Designing an antibody against a phosphopantetheine-binding protein

The target, a phosphopantetheine-binding protein from Ruegeria: MEKRPTLETIRKDVLSFLDDVPDDHENLLDYGLNSIEFMTLVARWEAKGIRADFNSLARNPTMGAILSVLGDQLAAAGDLIDG

The starting antibody Fv, with heavy (HC) and light (LC) chains: VH: DVQLQESGPSLVKPSQTLSLTCSVTGDSISIDALSWIRKFPGNRLEYMGYVHKTGRTYYNPSLKSRISITRDTSKNQYYLDLNSVTTEDTATYYCANIFLEYWGQGTLVTVSA VL: DIVLTQSPATLSVTPGNSVSLSCRASQSVGIFLHWYQQKSHESPRLLIKYATQSVSGIPSRFSGSGSGTDFTLSINSVETEDFGMYFCQQTYKRPYTFGGGTKLEIK

Predicted complex (target, then binder):
């Protein structure tokens, strides 16, 4: 388990809860991610220091939205993006 | 790291079934879905489909009556079967993870009488 | 199917100069557009994901811009190892599709 998440580990975490592979714009709730599982993911990410507006994500969680929000958070911290 | 390698025949006759294997090593247990992609002569790429860890599949509609993608979890192997091939199926075939980050080396399959 | 049209088909450049490669989608794909490099006898390599986001291990001279239907891959100060094919790919809607490619070659 990585100490700090990367975009790749976030994608794998989300996909691990799903019954199939959504297109990046599709709502993850339609692919087997229930609200308890989403809150579990949020809690894991918050425990690693990620501070983003997860409430807006909860209403329409897509893979693209999650990676965009968390990518911005990680870029602001300087952890993933140095190029 | 995940490493993928395609294997199978390099020559297939028209009307036969093209059968390929993708062997996954390294961090293979974390693969959520495995994709097949092909590159035609002239540099056109086509996404063929995937098999998810649950066994669910997706097939490109252009291929759906001819294609089968399966897996053997005990061997960490994934299989592509393409039925009733023609010379138009001559291509380099790749396996890759679902997000197309890790690709096999590719294997050229020629369909020729 | 969403058609991705790449232009130009071939781009000749002297090393050290900067270039831009275009990808245009037949309908909006939002940010769900990715760029790959493929050199001779190699497999495709992911360069840029979600239109603009960097990939670990990719030189910073590669950058992406755009959203919706019009996307650009920029290479600042092209190096000799950059010559090869470049493809865009969308994951907005199945079937996932690739552009026809741009060949980057030495002038």
């Amino acid at each position: 388990m990585e100490k700090r998440p990367t975009l790749e580990t976030i994608r794998k975490d989300v996909l691990s809860f799903l019954d199939d592979v959504p297109d990046d714009h599709e709502n993850l709730l339609d692919y087997g991610l229930n609200s308890i599982e989403f809150m579990t993911l949020v809690a894991r990410w918050e425990a690693k220091g990620i501070r983003a507006d997860f409430n807006s994500l909860a209403r329409n969680p897509t893979m693209g939205a999650i990676l965009s929000v968390l990518g911005d958070q990680l870029a602001a911290a300087g952890d993933l993006i140095d190029g | 790291d995940v490493q993928l390698q395609e294997s199978g025949p390099s020559l297939v006759k028209p009307s036969q079934t093209l059968s390929l294997t993708c062997s996954v090593t390294g961090d293979s247990i974390s693969i959520d879905a495995l994709s097949w992609i092909r590159k035609f002569p002239g540099n056109r790429l086509e996404y063929m489909g995937y098999v998810h860890k649950t066994g669910r599949t997706y097939y490109n509609p252009s291929l759906k009556s001819r294609i089968s993608i399966t897996r053997d979890t005990s061997k960490n192997q994934y299989y592509l079967d393409l039925n009733s091939v023609t010379t138009e199926d001559t291509a380099t075939y790749y396996c890759a993870n679902i997000f197309l980050e890790y690709w096999g080396q590719g294997t050229l399959v020629t369909v020729s009488a | 199917d969403i058609v991705l049209t790449q232009s130009p088909a071939t781009l000749s450049v002297t090393p050290g100069n900067s270039v831009s490669l275009s990808c245009r989608a037949s309908q909006s794909v939002g940010i769900f557009l990715h760029w790959y490099q493929q050199k001779s006898h190699e497999s495709p390599r992911l360069l840029i994901k979600y239109a603009t986001q960097s990939v670990s291990g990719i030189p910073s001279r590669f950058s992406g811009s755009g959203s919706g239907t019009d996307f650009t891959l920029s290479i600042n100060s092209v190096e000799t190892e950059d010559f090869g094919m470049y493809f865009c790919q969308q994951t907005y809607k199945r079937p996932y599709t690739f552009g026809g490619g741009t060949k980057l070659e030495i002038k």

The site spans helical residues, including L7, E8, R11, K12 and L15, and an acidic loop containing D19, D20, V21, D23, D24 and E26. Numbering is sequential along each chain, and residues without HC or LC belong to the target. All structures here are models, and all binding outcomes are predictions drawn from them. Each candidate is made from and compared with the reference, the best design so far.

The first candidate swaps D to Y at HC position 27, Y to F at HC 50, E to K at HC 101 and F to I at LC 32. HC D27 has no lasting contact, HC Y50 hydrogen-bonds to D20, HC E101 pairs with R11, and LC F32 rests against D24, H25 and G64. Predicted binding is weaker. No reliable pose emerges, and although the lost hydroxyl and reversed charge are plausible causes, neither is isolated.

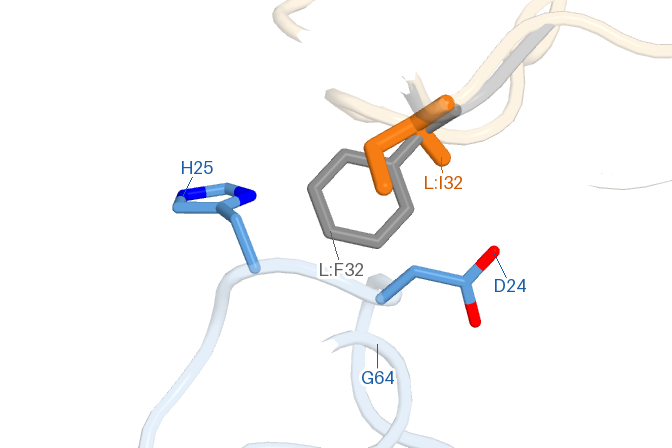
The F to I swap at LC 32 near D24, H25 and G64, with the old side chain gray, the new one orange and target residues blue. Throughout, dashed lines are the polar contacts of just the one model drawn; only those that persist from model to model count as bonds in the text.

Next comes T to S at LC position 91, where threonine hydrogen-bonds to D24, partly backbone to backbone. Computed binding stays about the same. Serine loses the backbone link but still bonds to D24, suggesting that threonine's methyl group is dispensable.

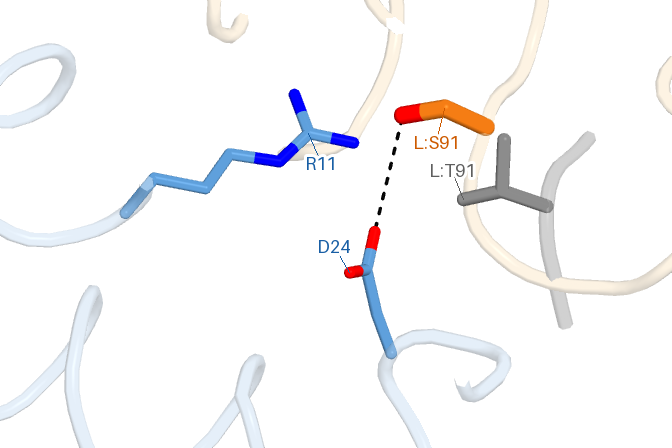
The T to S swap at LC 91, with R11 and D24.

Another candidate combines T to S at HC position 54, F to L at LC 32, T to S at LC 91 and Y to G at LC 92. HC T54 bonds to the D19 backbone, while the LC residues gather around D24 and H25. The modelled interaction gets much stronger, and the reference now carries all four swaps.

The pose shifts. HC S54 keeps the D19 bond, LC L32 meets R11, D24 and L67, LC S91 only grazes R11, and LC G92 bonds backbone to backbone with D24. HC F99 and HC E101 both gain contact with K12. Shedding two aromatic rings may let the light chain settle better, but no single swap can take the credit.

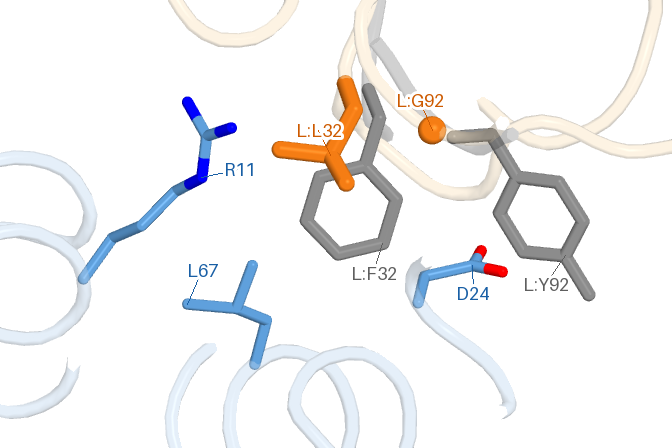
The F to L swap at LC 32 and Y to G at LC 92, with R11, D24 and L67.

The following swaps are all in LC: I to L at position 31, Q to I at 53, R to Y at 94 and Y to G at 96. LC I31 touches L7, LC R94 forms salt bridges with D20, D23 and E26, and the other two make only glancing contacts. This candidate is predicted to bind worse. It docks differently, with LC Y94 against H25 and LC I53 against L7. Losing the arginine's charge beside so many carboxylates is a likely contributor.

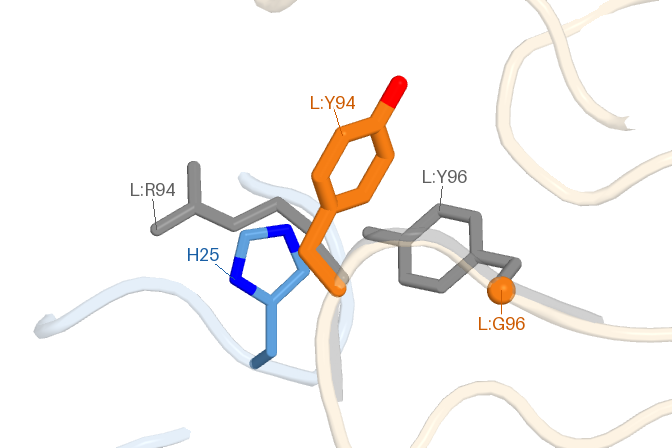
The R to Y swap at LC 94 and Y to G at LC 96, with H25.

Now take F to N at HC position 99, in CDR-H3, whose ring lies against K12 and L15. Computed binding goes down sharply, and the complex has no dependable arrangement. A small polar amide probably cannot cover the leucine and the hydrocarbon stem of the lysine.

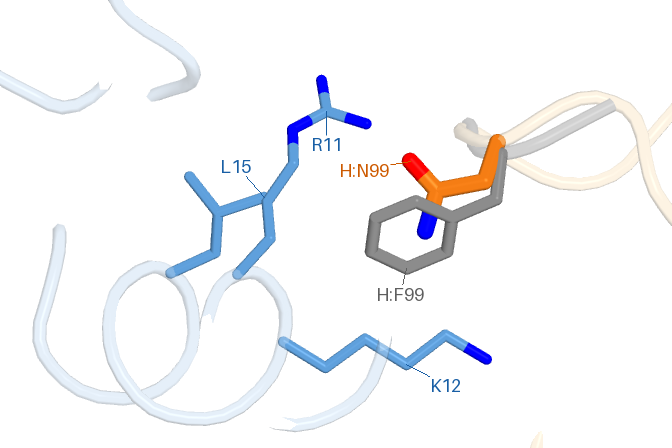
The F to N swap at HC 99, with R11, K12 and L15.

The next candidate has H to V at HC position 52, R to Y at HC 56, F to E at HC 99 and S to Q at LC 91. HC H52 bonds to the D19 backbone and HC R56 pairs with its carboxylate; HC F99 covers K12 and L15, and LC S91 skims R11. The set is expected to hurt badly. Its placement is uncertain, plausibly because both of those bonds to D19 and the ring over L15 disappear together.

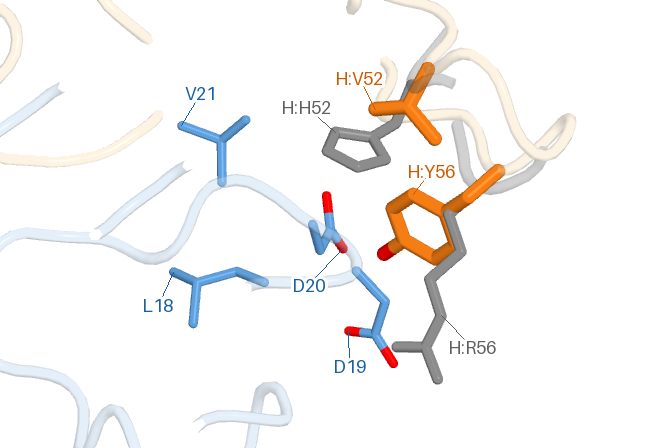
The R to Y swap at HC 56 and H to V at HC 52, with L18, D19, D20 and V21.

Consider H to F at HC position 52, I to A at HC 98, L to F at LC 32 and R to D at LC 94. HC H52, HC I98 and LC R94 engage the loop from D19 to E26, while LC L32 touches R11, D24 and L67. Predicted binding is far weaker, with no trustworthy pose. An aspartate facing D20, D23 and E26 should be repelled, though the other swaps may contribute.

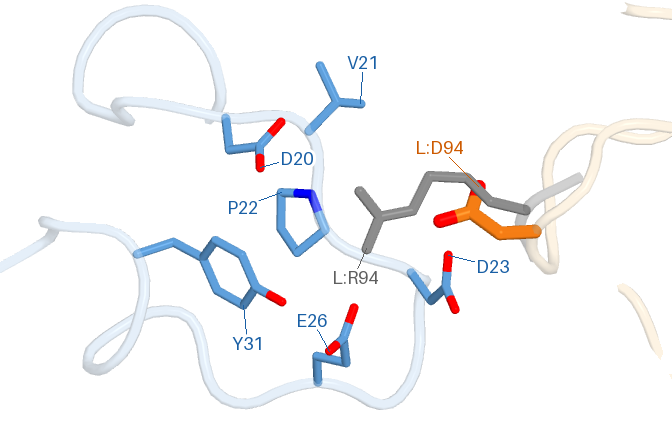
The R to D swap at LC 94, with D20, V21, P22, D23, E26 and Y31.

A single swap follows, R to D at HC position 56, where arginine lies along D19 and D20 and salt-bridges to D19. The modelled interaction gets much weaker. The antibody finds no convincing placement, probably because attraction to these aspartates becomes repulsion.

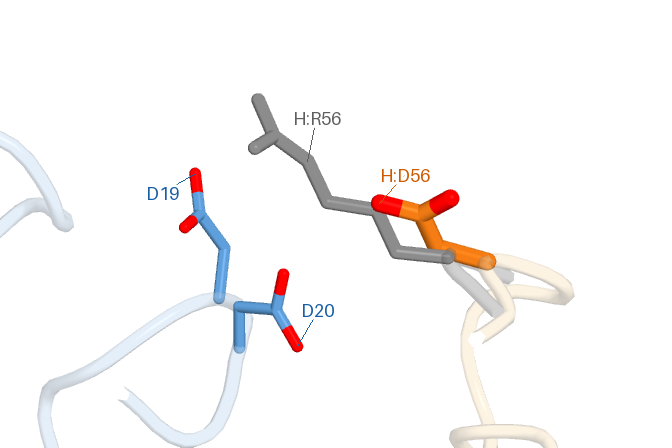
The R to D swap at HC 56, with D19 and D20.

Then come Y to W at HC position 50, K to Y at HC 53, I to T at HC 98 and L to M at LC 32. HC Y50 bonds to D20 and the V21 backbone, HC K53 brushes S16, HC I98 touches V21, and LC L32 meets R11, D24 and L67. Computed binding drops steeply, leaving the pose unresolved. Added bulk and polarity around V21 may be responsible, but the effects cannot be separated.

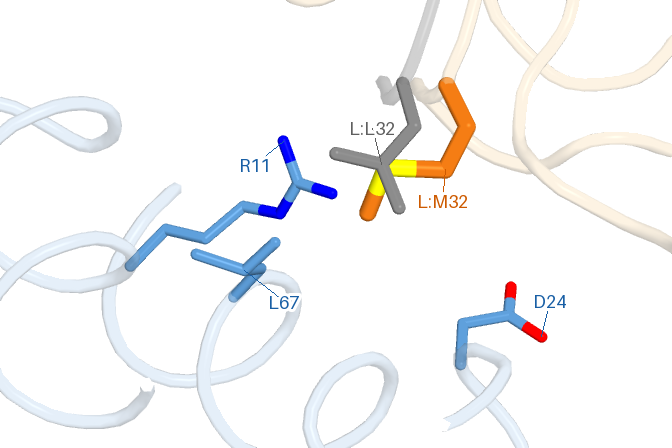
The L to M swap at LC 32, with R11, D24 and L67.

In the framework, the next swap is K to Y at LC position 49, whose lysine forms a salt bridge with E8. The candidate is predicted to bind much worse, and no clear docking results. Neutral tyrosine presumably leaves E8 without a partner, close to the like charge of HC E101.

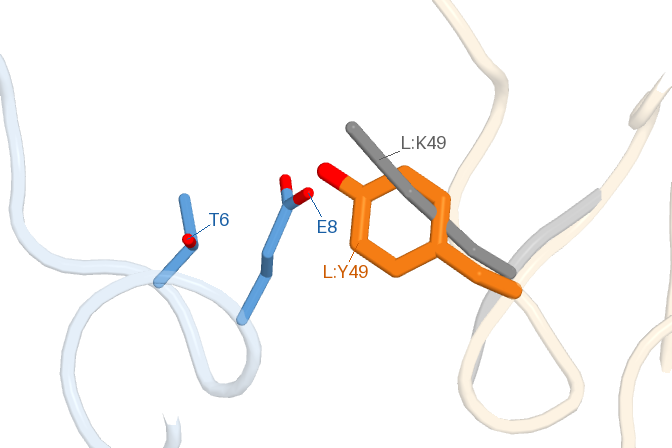
The K to Y swap at LC 49, with T6 and E8.

Now try Y to N at HC position 50, where tyrosine bonds to D20 and both bonds to and rests against V21. This is expected to hurt greatly. The antibody adopts another pose, with asparagine just grazing D23. It can form hydrogen bonds, but likely lacks the ring's reach and surface.

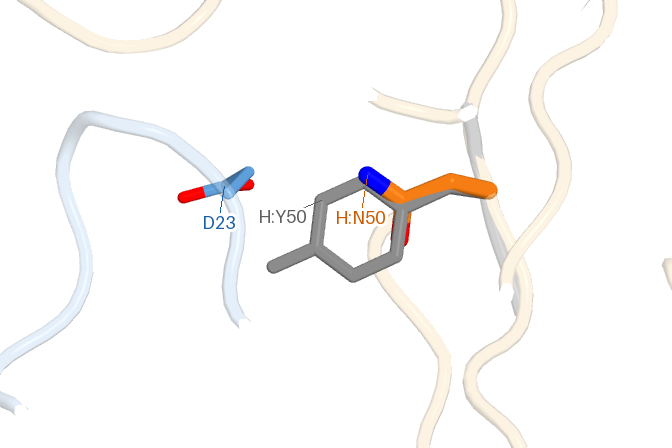
The Y to N swap at HC 50, with D23.

The next swap is Y to T at LC position 96, a residue in only faint contact with V21. Predicted binding is much weaker. The pose changes, and threonine has no persistent target contact. Direct contacts do not explain this; the ring may support neighboring loops where the two chains meet.

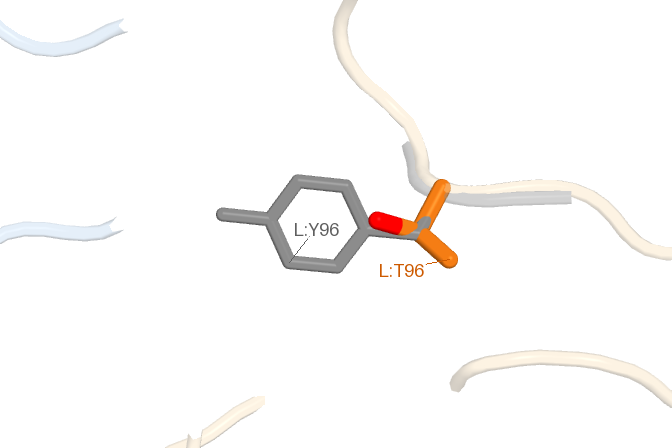
The Y to T swap at LC 96.

In CDR-L1, consider I to K at LC position 31, where isoleucine sits against L7. Computed binding goes up, and the swap joins the reference. Lysine still touches L7, as LC Y50 now does too. Its long stem may preserve the packing while its charge suits an acidic target, but no new salt bridge accounts for the gain.

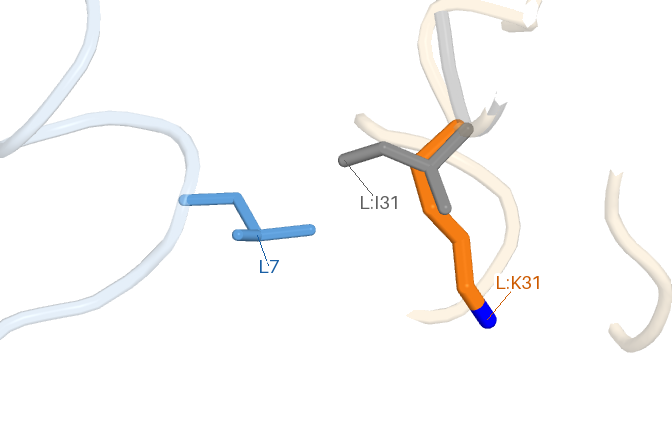
The I to K swap at LC 31, with L7.

Another candidate swaps R to K at HC position 56, the partner of D19 and neighbor of D20. The modelled interaction is essentially unchanged, so arginine stays. Lysine keeps the same contacts, salt bridge included, suggesting that positive charge matters more here than the exact side chain.

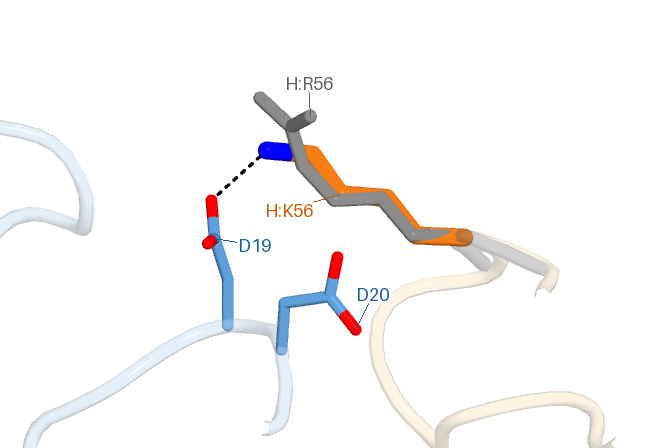
The R to K swap at HC 56, with D19 and D20.

Next are H to I at HC position 52, K to S at LC 31, Y to L at LC 50 and S to R at LC 91. HC H52 bonds to the D19 backbone, LC K31 touches L7, LC Y50 spans L7, E8 and R11, and LC S91 lies near R11. This combination is predicted to bind far worse and yields no credible pose. Lost hydrogen bonds, or an arginine placed beside R11, could be responsible.

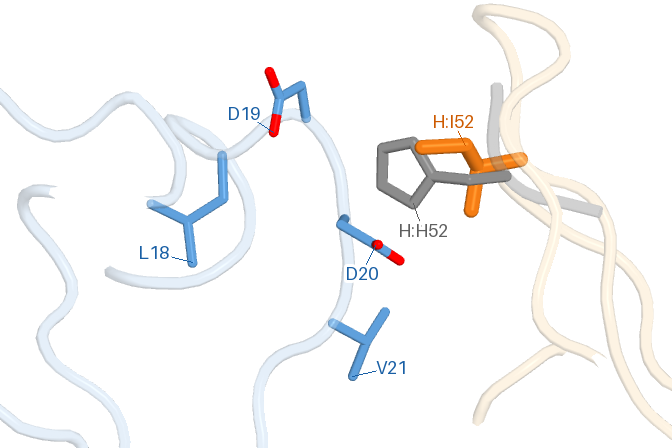
The H to I swap at HC 52, with L18, D19, D20 and V21.

Take Y to I at HC position 50, where tyrosine bonds to D20 and leans on V21. Computed binding goes down markedly. In the altered pose, isoleucine makes no sustained contact. Together with the asparagine result, this suggests that neither polarity nor hydrophobicity alone replaces tyrosine.

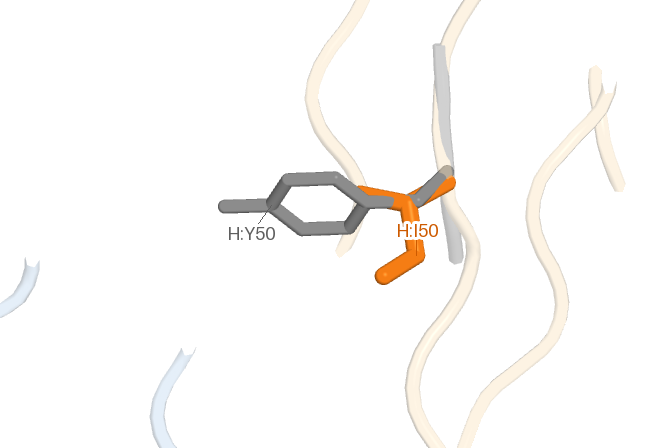
The Y to I swap at HC 50.

The best design overall carries HC S54 and LC K31, L32, S91 and G92. It is predicted to bind far better than the start, with moderate confidence in its interface.

Its sequence: VH: DVQLQESGPSLVKPSQTLSLTCSVTGDSISIDALSWIRKFPGNRLEYMGYVHKSGRTYYNPSLKSRISITRDTSKNQYYLDLNSVTTEDTATYYCANIFLEYWGQGTLVTVSA VL: DIVLTQSPATLSVTPGNSVSLSCRASQSVGKLLHWYQQKSHESPRLLIKYATQSVSGIPSRFSGSGSGTDFTLSINSVETEDFGMYFCQQSGKRPYTFGGGTKLEIK

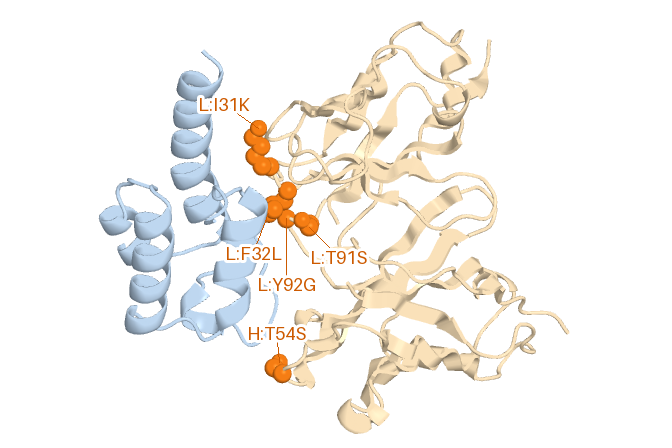
The final complex, with the target pale blue, the antibody pale orange and the changed side chains as orange spheres.

For the acidic loop, the predictions favor positive charge and hydrogen-bond donors: arginine or lysine at HC 56 for D19, and tyrosine at HC 50 for D20 and V21. LC R94, HC H52 and HC I98 also hold this loop, though they are only ever swapped alongside other residues. On the helix, the predictions favor phenylalanine at HC 99 over K12 and L15, lysine at LC 49 for E8, and lysine at LC 31 by L7, with LC Y50 lying across L7, E8 and R11. LC L32 and LC G92 are favored as part of a set. They argue against acidic side chains facing the loop, small polar replacements for the interface rings, and trimming LC Y96 merely because it makes little contact.